# Side-chain swaps in a minibinder against YgiN

The surface that this binder covered on the bacterial quinol monooxygenase YgiN ran along a helical stretch, through a loop and onto a strand, mixing nonpolar side chains with polar and charged ones. The binder, 63 residues long, laid two helices across it.

Target sequence: MVKVGLFVRLEARPGKEADVEAFLRDGLAVVQQELATITWYAIKLGPSTYGIFDTFADDAGRQAHLTGRVAAALMGRADELLSQVPVIEKIDILAAK

Starting binder sequence: SERERRRRALARFFAIWADAFQDGRRVLAANPGGPGAEERREELREFARAYENFARVWRRRLQ

Predicted structure:
């Protein structure tokens, strides 16, 4: 049962929209190796705005994800791909289906 | 203002990741020979390198 999550907002640099989408799609294979990450969604919020919504059973799993390989890859390419620092929100899951 | 929003986002980002990194080190130190410990150790080193580069680059961009 998921109890906590992350909501991440990513603003692509002009002209980097397709590259951000590719990065996010490639991230799925990497995150599949994270047993504690229960769900992971790469999402598009607008013409240049993207995001990640993911869920965990507890804070320990969320903390591990935050220093995992997907997180490292995002940090490594943020300057190339994004016009702003990523916005990250820790969330509590009130209900899930 | 947009500048204030960007500064708050950066501060929150660093706080969240600093906490997560310290927690990762504590968990590893508590069970250094456990299953997957060597892989996790390498993962944390990779993360630390990426974090340091990110901080250097983005601090300059917000000047």
């Amino acid at each position: 049962m998921v109890k906590v999550g992350l909501f991440v907002r990513l603003e692509a640099r002009p002209g980097k929209e397709a590259d951000v989408e590719a990065f996010l799609r490639d991230g799925l294979a990497v995150v599949q190796q994270e047993l504690a990450t229960i769900t992971w969604y790469a999402i598009k919020l607008g013409p240049s705005t993207y995001g990640i919504f993911d869920t965990f059973a507890d804070d320990a799993g969320r903390q591990a994800h935050l220093t995992g390989r997907v997180a490292a890859a995002l940090m490594g390419r943020a300057d190339e791909l994004l016009s702003q620092v990523p916005v990250i929100e820790k969330i509590d899951i009130l209900a899930a289906k | 203002s947009e500048r204030e929003r960007r500064r708050r986002a950066l501060a929150r980002f660093f706080a969240i990741w600093a906490d997560a990194f310290q927690d990762g080190r504590r968990v590893l130190a508590a069970n250094p020979g456990g299953p997957g410990a060597e892989e996790r150790r390498e993962e944390l080193r990779e993360f630390a390198r990426a974090y340091e580069n990110f901080a250097r680059v983005w601090r300059r961009r917000l000047q």

All structures and effects on binding were computed rather than measured, so they may be mistaken. Each mutant was built on the running best and compared with it, beginning with the starting design. Swaps always refer to binder residues.

## R12N/E43T

Binder R12, in helix 1, formed a salt bridge with target E89, while E43 in helix 2 rested against target G68 and R69. Swapping both was predicted to impair binding, so the start remained the running best. N12 hydrogen-bonded to the backbone of target I88, and T43 kept only target G68. The lost charge pair, the reduced packing or both may have been responsible.

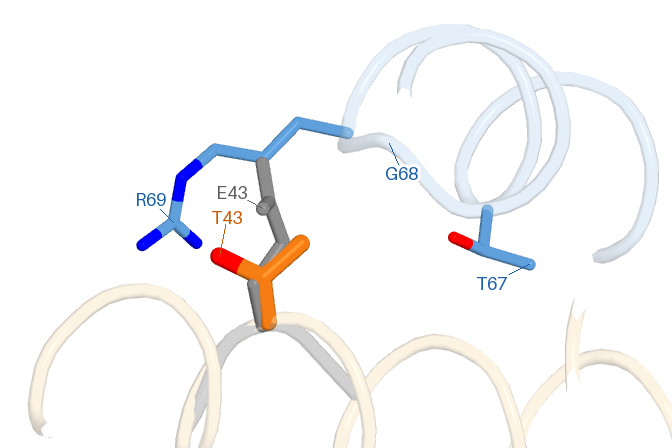
E43T beside target T67, G68 and R69, with the old side chain gray, the new one orange and target residues blue. The close-ups each come from a single predicted structure, whose polar contacts are dashed; the discussion ignores those that don't recur across predictions.

## W17L

The tryptophan at position 17 of helix 1 pressed against target L66, A71, M75 and I88. With leucine there, the modelled interaction got much stronger, and this mutant became the running best. L17 touched only target L66 and M75, but binder A20 now reached target Q63, and binder A50 reached target M75. The bulky ring may have propped the helices away from the surface, whereas leucine let them settle while staying nonpolar.

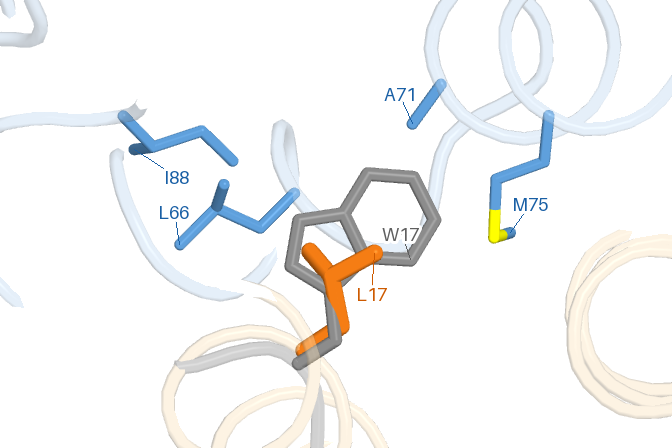
W17L among target L66, A71, M75 and I88.

## R6Q

Early in helix 1, binder R6 only grazed target Q84 and V85. Glutamine was expected to enhance affinity and was carried forward. Q6 lay against target Q84 and hydrogen-bonded to the backbone of target V85, suggesting that a shorter, neutral amide fitted this loop better. Nearby packing shifted too: target V85 gained binder A9 but lost F13 and F54, and binder W58 left target S83.

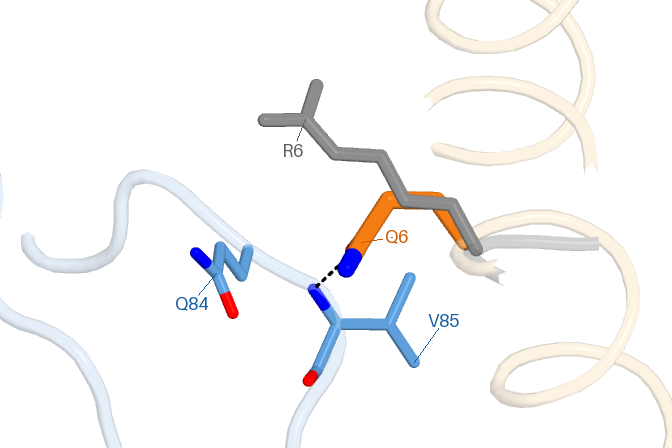
R6Q next to target Q84 and V85.

## A9D

Binder A9, in helix 1, sat against target V85. Aspartate left predicted binding essentially unchanged and was not kept. D9 still touched that valine, and binder R61 gained a hydrogen bond to the backbone of target S83. The position was probably exposed enough for the charge to stay in water.

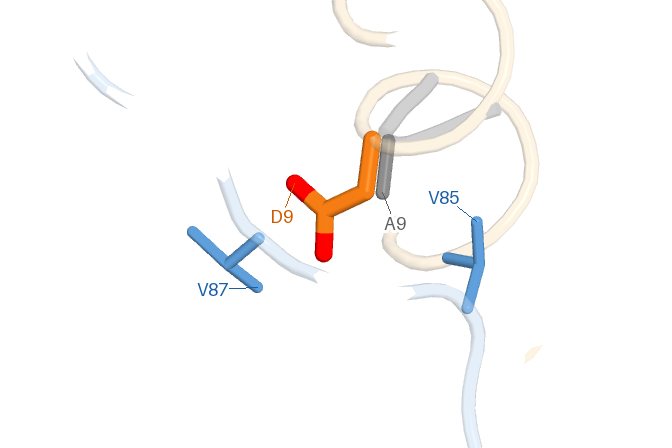
A9D with target V85 and V87.

## F21N/V57R

In helix 1, binder F21 brushed target T67; in helix 2, V57 leaned on target D79. The modelled interaction was about as strong after both swaps, and the running best stood. N21 remained marginal, and R57 scarcely reached target D79, forming no salt bridge. Opposite charges placed near each other do not necessarily pair.

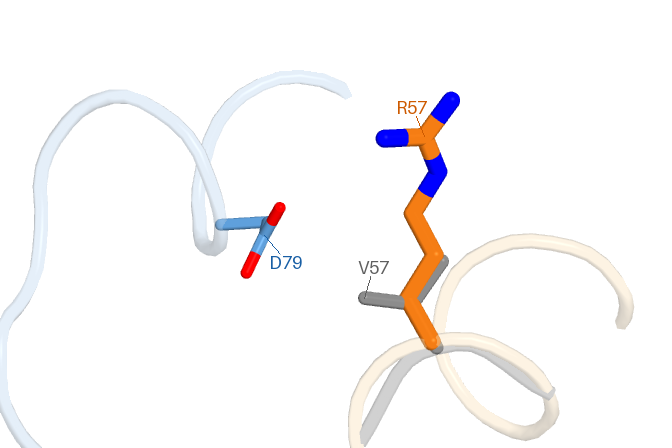
V57R beside target D79.

## F47Q

Binder F47, midway along helix 2, lay across target T67 and M75. Glutamine was expected to reduce affinity greatly and was dropped. Q47 held on to target T67 but lost M75. Binder L44 also came against target T67, while binder E43 left target G68. A polar amide was probably a poor substitute for an aromatic ring covering the nonpolar methionine.

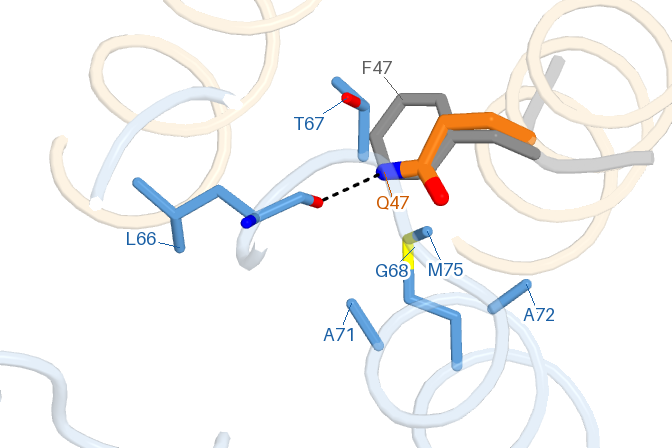
F47Q with target L66, T67, G68, A71, A72 and M75.

## R45E

Binder R45, in helix 2, had no lasting contact with the target. Reversing its charge made no appreciable difference to predicted binding, and arginine stayed. E45 found no partner either, as would be expected of a position facing solvent.

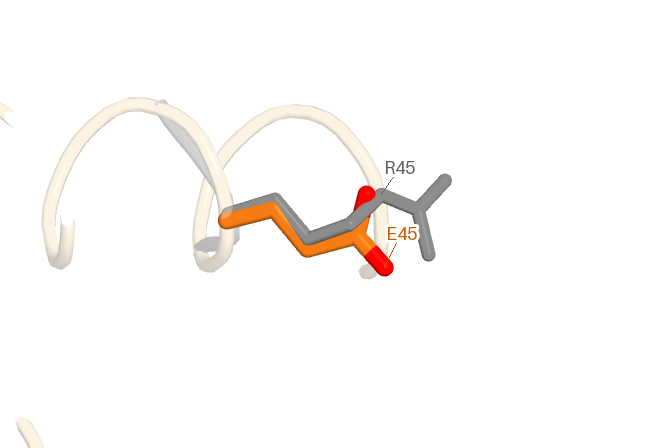
R45E, with no target residue near enough to be drawn.

## E43D/A50P

Both swaps fell in helix 2, where E43 touched target G68 and R69, and A50 touched target A72 and M75. The modelled interaction got weaker, so neither was kept. D43 formed a salt bridge with target R69, while P50 retained target A72 but lost M75. Binder R40 and F47 picked up target A64 and A72, respectively. Proline lacks the backbone hydrogen that a helix uses and may have distorted this one, although its effect was not isolated.

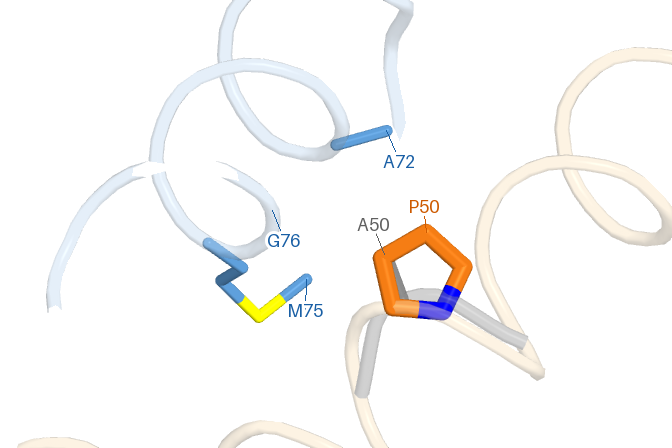
A50P near target A72, M75 and G76.

## F14L/I16T

In helix 1, binder F14 made no persistent target contact, whereas I16 rested on target L66 and I88. Together the swaps were predicted to improve binding, and both entered the running best. L14 stayed clear of the target, and T16 only skimmed target L66 and K90. Elsewhere, binder F13 regained target V85, binder R61 hydrogen-bonded to the backbone of target S83, and binder D23 approached the like-charged target D59. The helices may have seated differently, but these contacts did not clearly explain the gain or show which swap supplied it.

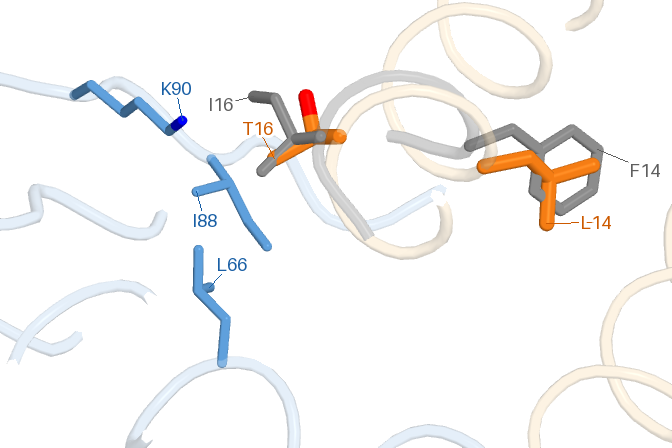
I16T and F14L with target L66, I88 and K90.

## E46Q/Y51M

Along helix 2, binder E46 lightly touched target R69 and A72, and binder Y51 lay against target M75. Expected affinity held level with the two swaps, which were not adopted. Q46 had no stable contact, while M51 still met target M75. Nonpolar contact there may have mattered more than the ring itself.

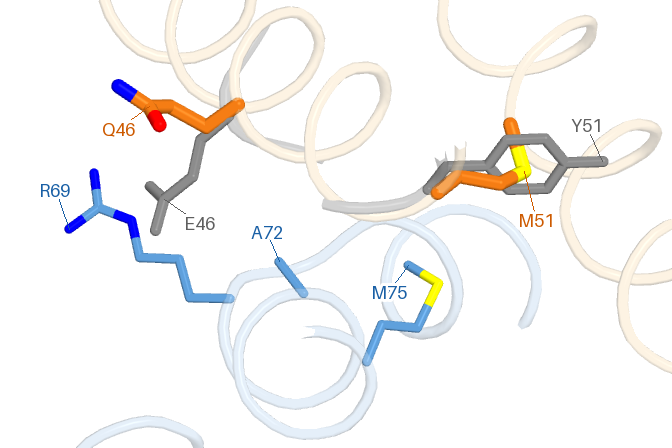
Y51M and E46Q with target R69, A72 and M75.

## A20S/D23S

Binder A20, in helix 1, sat against target Q63 and L66. One turn along, D23 touched and hydrogen-bonded to target Q63, close to the negative charge of target D59. The serine pair was predicted to bind about equally well and was set aside. S20 kept target L66 and hydrogen-bonded to target Q63, but S23 merely touched that glutamine, and binder D19 lost its bond to it. These exchanges may have cancelled out.

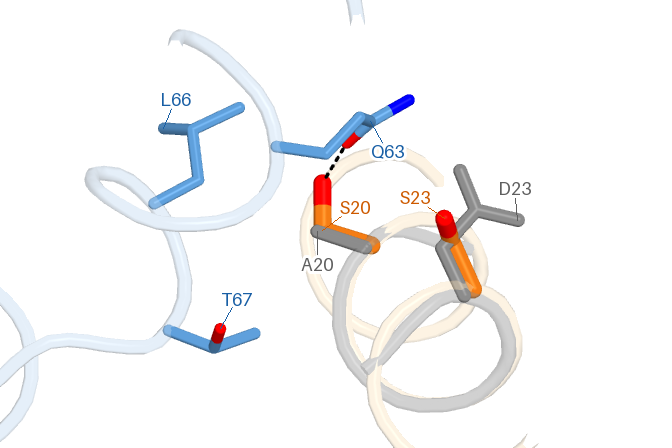
A20S and D23S beside target Q63, L66 and T67.

## D23S

This mutant changed only binder D23, the partner of target Q63 and neighbour of target D59. The modelled interaction hardly shifted, leaving the running best in place. S23 preserved both the packing and the hydrogen bond, and binder D19 gained a salt bridge with target K90. Removing the charge brought no evident benefit, so any repulsion was probably mild.

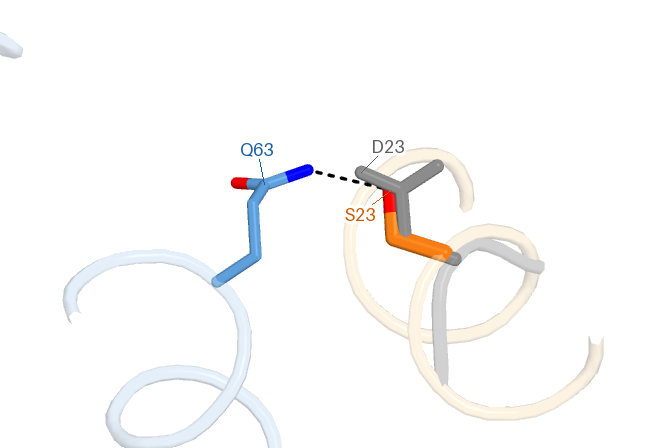
D23S next to target Q63.

## L17M/D23T

In helix 1, binder L17 contacted target L66 and M75, and binder D23 bonded to target Q63. This pair of swaps was expected neither to enhance nor to reduce affinity and was not retained. M17 kept only target L66, while T23 maintained the hydrogen bond. Binder A20 left target Q63, but binder D19 paired with target K90 and binder L44 met target T67. Flexible methionine plausibly fitted without the crowding suspected for tryptophan.

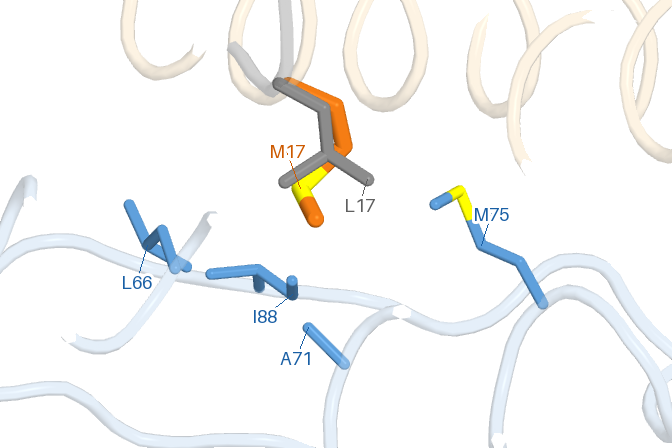
L17M among target L66, A71, M75 and I88.

## D23T

Here threonine alone replaced binder D23, opposite target Q63. Predicted binding stayed much the same, and aspartate remained. T23 touched and hydrogen-bonded to that glutamine, while binder R61 lost its bond to the backbone of target S83. Apparently several small polar side chains could serve at position 23.

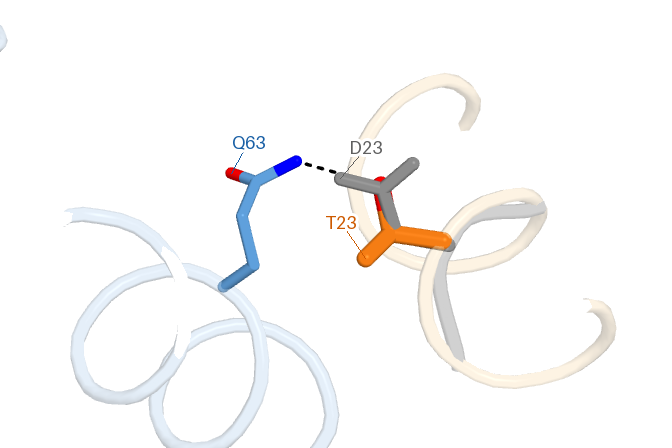
D23T next to target Q63.

## E46K

Binder E46, in helix 2, lay just within reach of target R69 and A72. Lysine had little effect on expected affinity and was not carried forward. K46 made no consistent contact, suggesting that the glutamate had drawn little benefit from the nearby arginine.

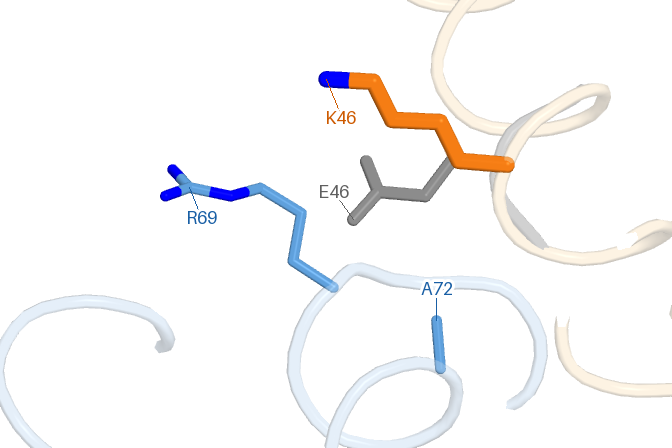
E46K near target R69 and A72.

## E39D

Early in helix 2, binder E39 had no regular partner on the target. Shortening it to aspartate left the modelled interaction about as strong, and the running best was unchanged. D39 made glancing contact with target R69, probably too little to matter.

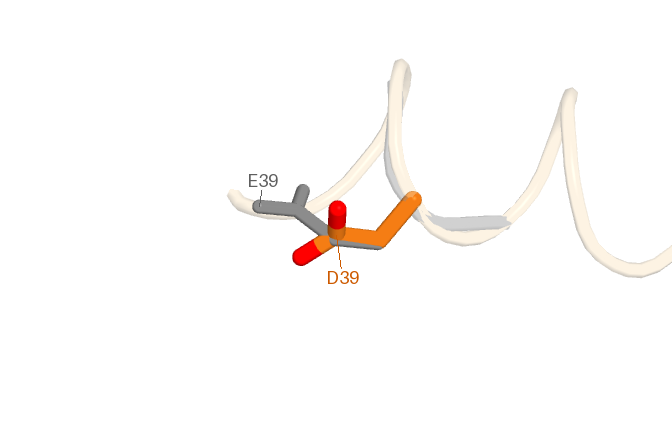
E39D, with no target residue close enough to appear.

## L17W/R61Q

Binder L17, in helix 1, touched target L66 and M75. At the end of helix 2, R61 formed a salt bridge with target D79 and hydrogen-bonded to the backbone of target L82 and S83, near the like-charged target R13. The double swap was predicted to impair binding severely and was discarded.

W17 again reached target A71 and I88, while binder A20 lost target Q63 and binder E43 lost target G68. Q61 offered only a hydrogen bond to target D79. The earlier W17L result pointed to tryptophan as a likely cause, though losing the salt bridge may have added to the cost.

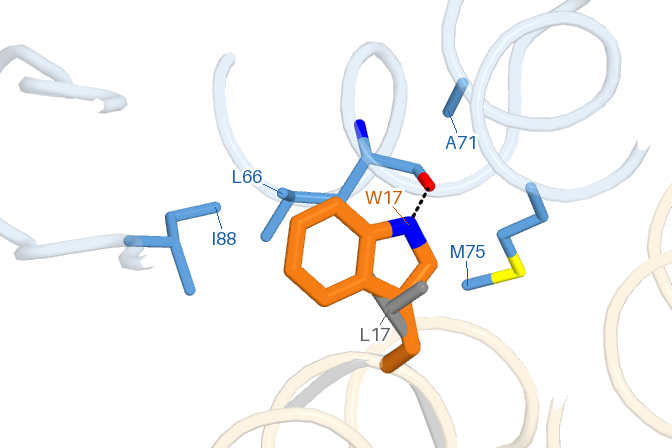
L17W among target L66, A71, M75 and I88.

## R61K

Lysine replaced binder R61, which had engaged target D79 and the backbone of target L82 and S83. Expected affinity was comparable, so arginine stayed. K61, still near target R13, kept the salt bridge but lost the backbone hydrogen bonds, suggesting that those bonds were dispensable.

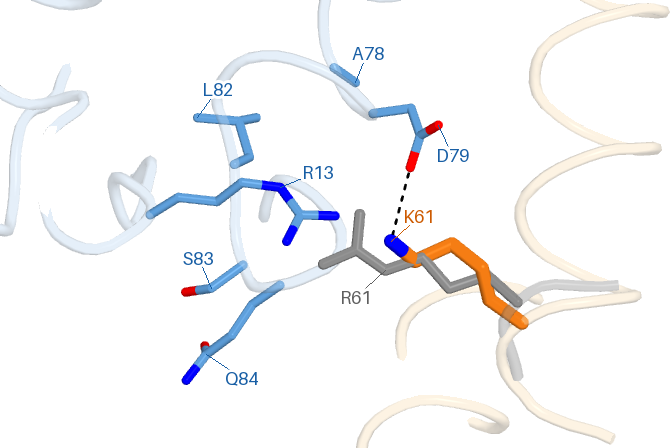
R61K with target R13, A78, D79, L82, S83 and Q84.

## R6Q/F14L/I16T/W17L

The best design overall carried these four swaps, and its modelled interaction was much stronger than that of the start.

Final binder sequence: SERERQRRALARFLATLADAFQDGRRVLAANPGGPGAEERREELREFARAYENFARVWRRRLQ

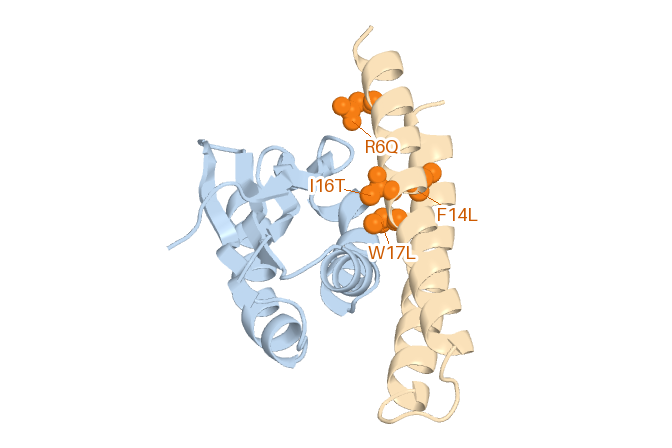
The whole final complex, with the target pale blue, the binder pale orange and side chains that differ from the start as orange spheres.

## What this target wants from a binder

The predictions favored a nonpolar core over target L66, M75 and the stretch from V85 to I88. Binder F13, L17, F47, A50, Y51 and F54 surrounded target M75, while binder A9, L10 and W58 covered target V85. Position 17 did best with a medium-sized nonpolar side chain such as leucine, and position 47 preferred phenylalanine to a polar amide. Binder L10, F13, F54 and W58 were never swapped, so their roles rested on contacts alone.

At the rim, the predictions favored glutamine at binder position 6, bonded to the target backbone, and the combination of L14 and T16. Position 23 accepted small polar residues facing target Q63, and position 61 accepted either arginine or lysine facing target D79. Charge reversals at binder positions 45 and 46 mattered little.

The predictions argued against tryptophan at 17 and glutamine at 47 and, less specifically, against the pairs R12N/E43T and E43D/A50P. Fit appeared to matter more than reach, since tryptophan at 17 touched more of the target than leucine did, yet was predicted to bind far less well.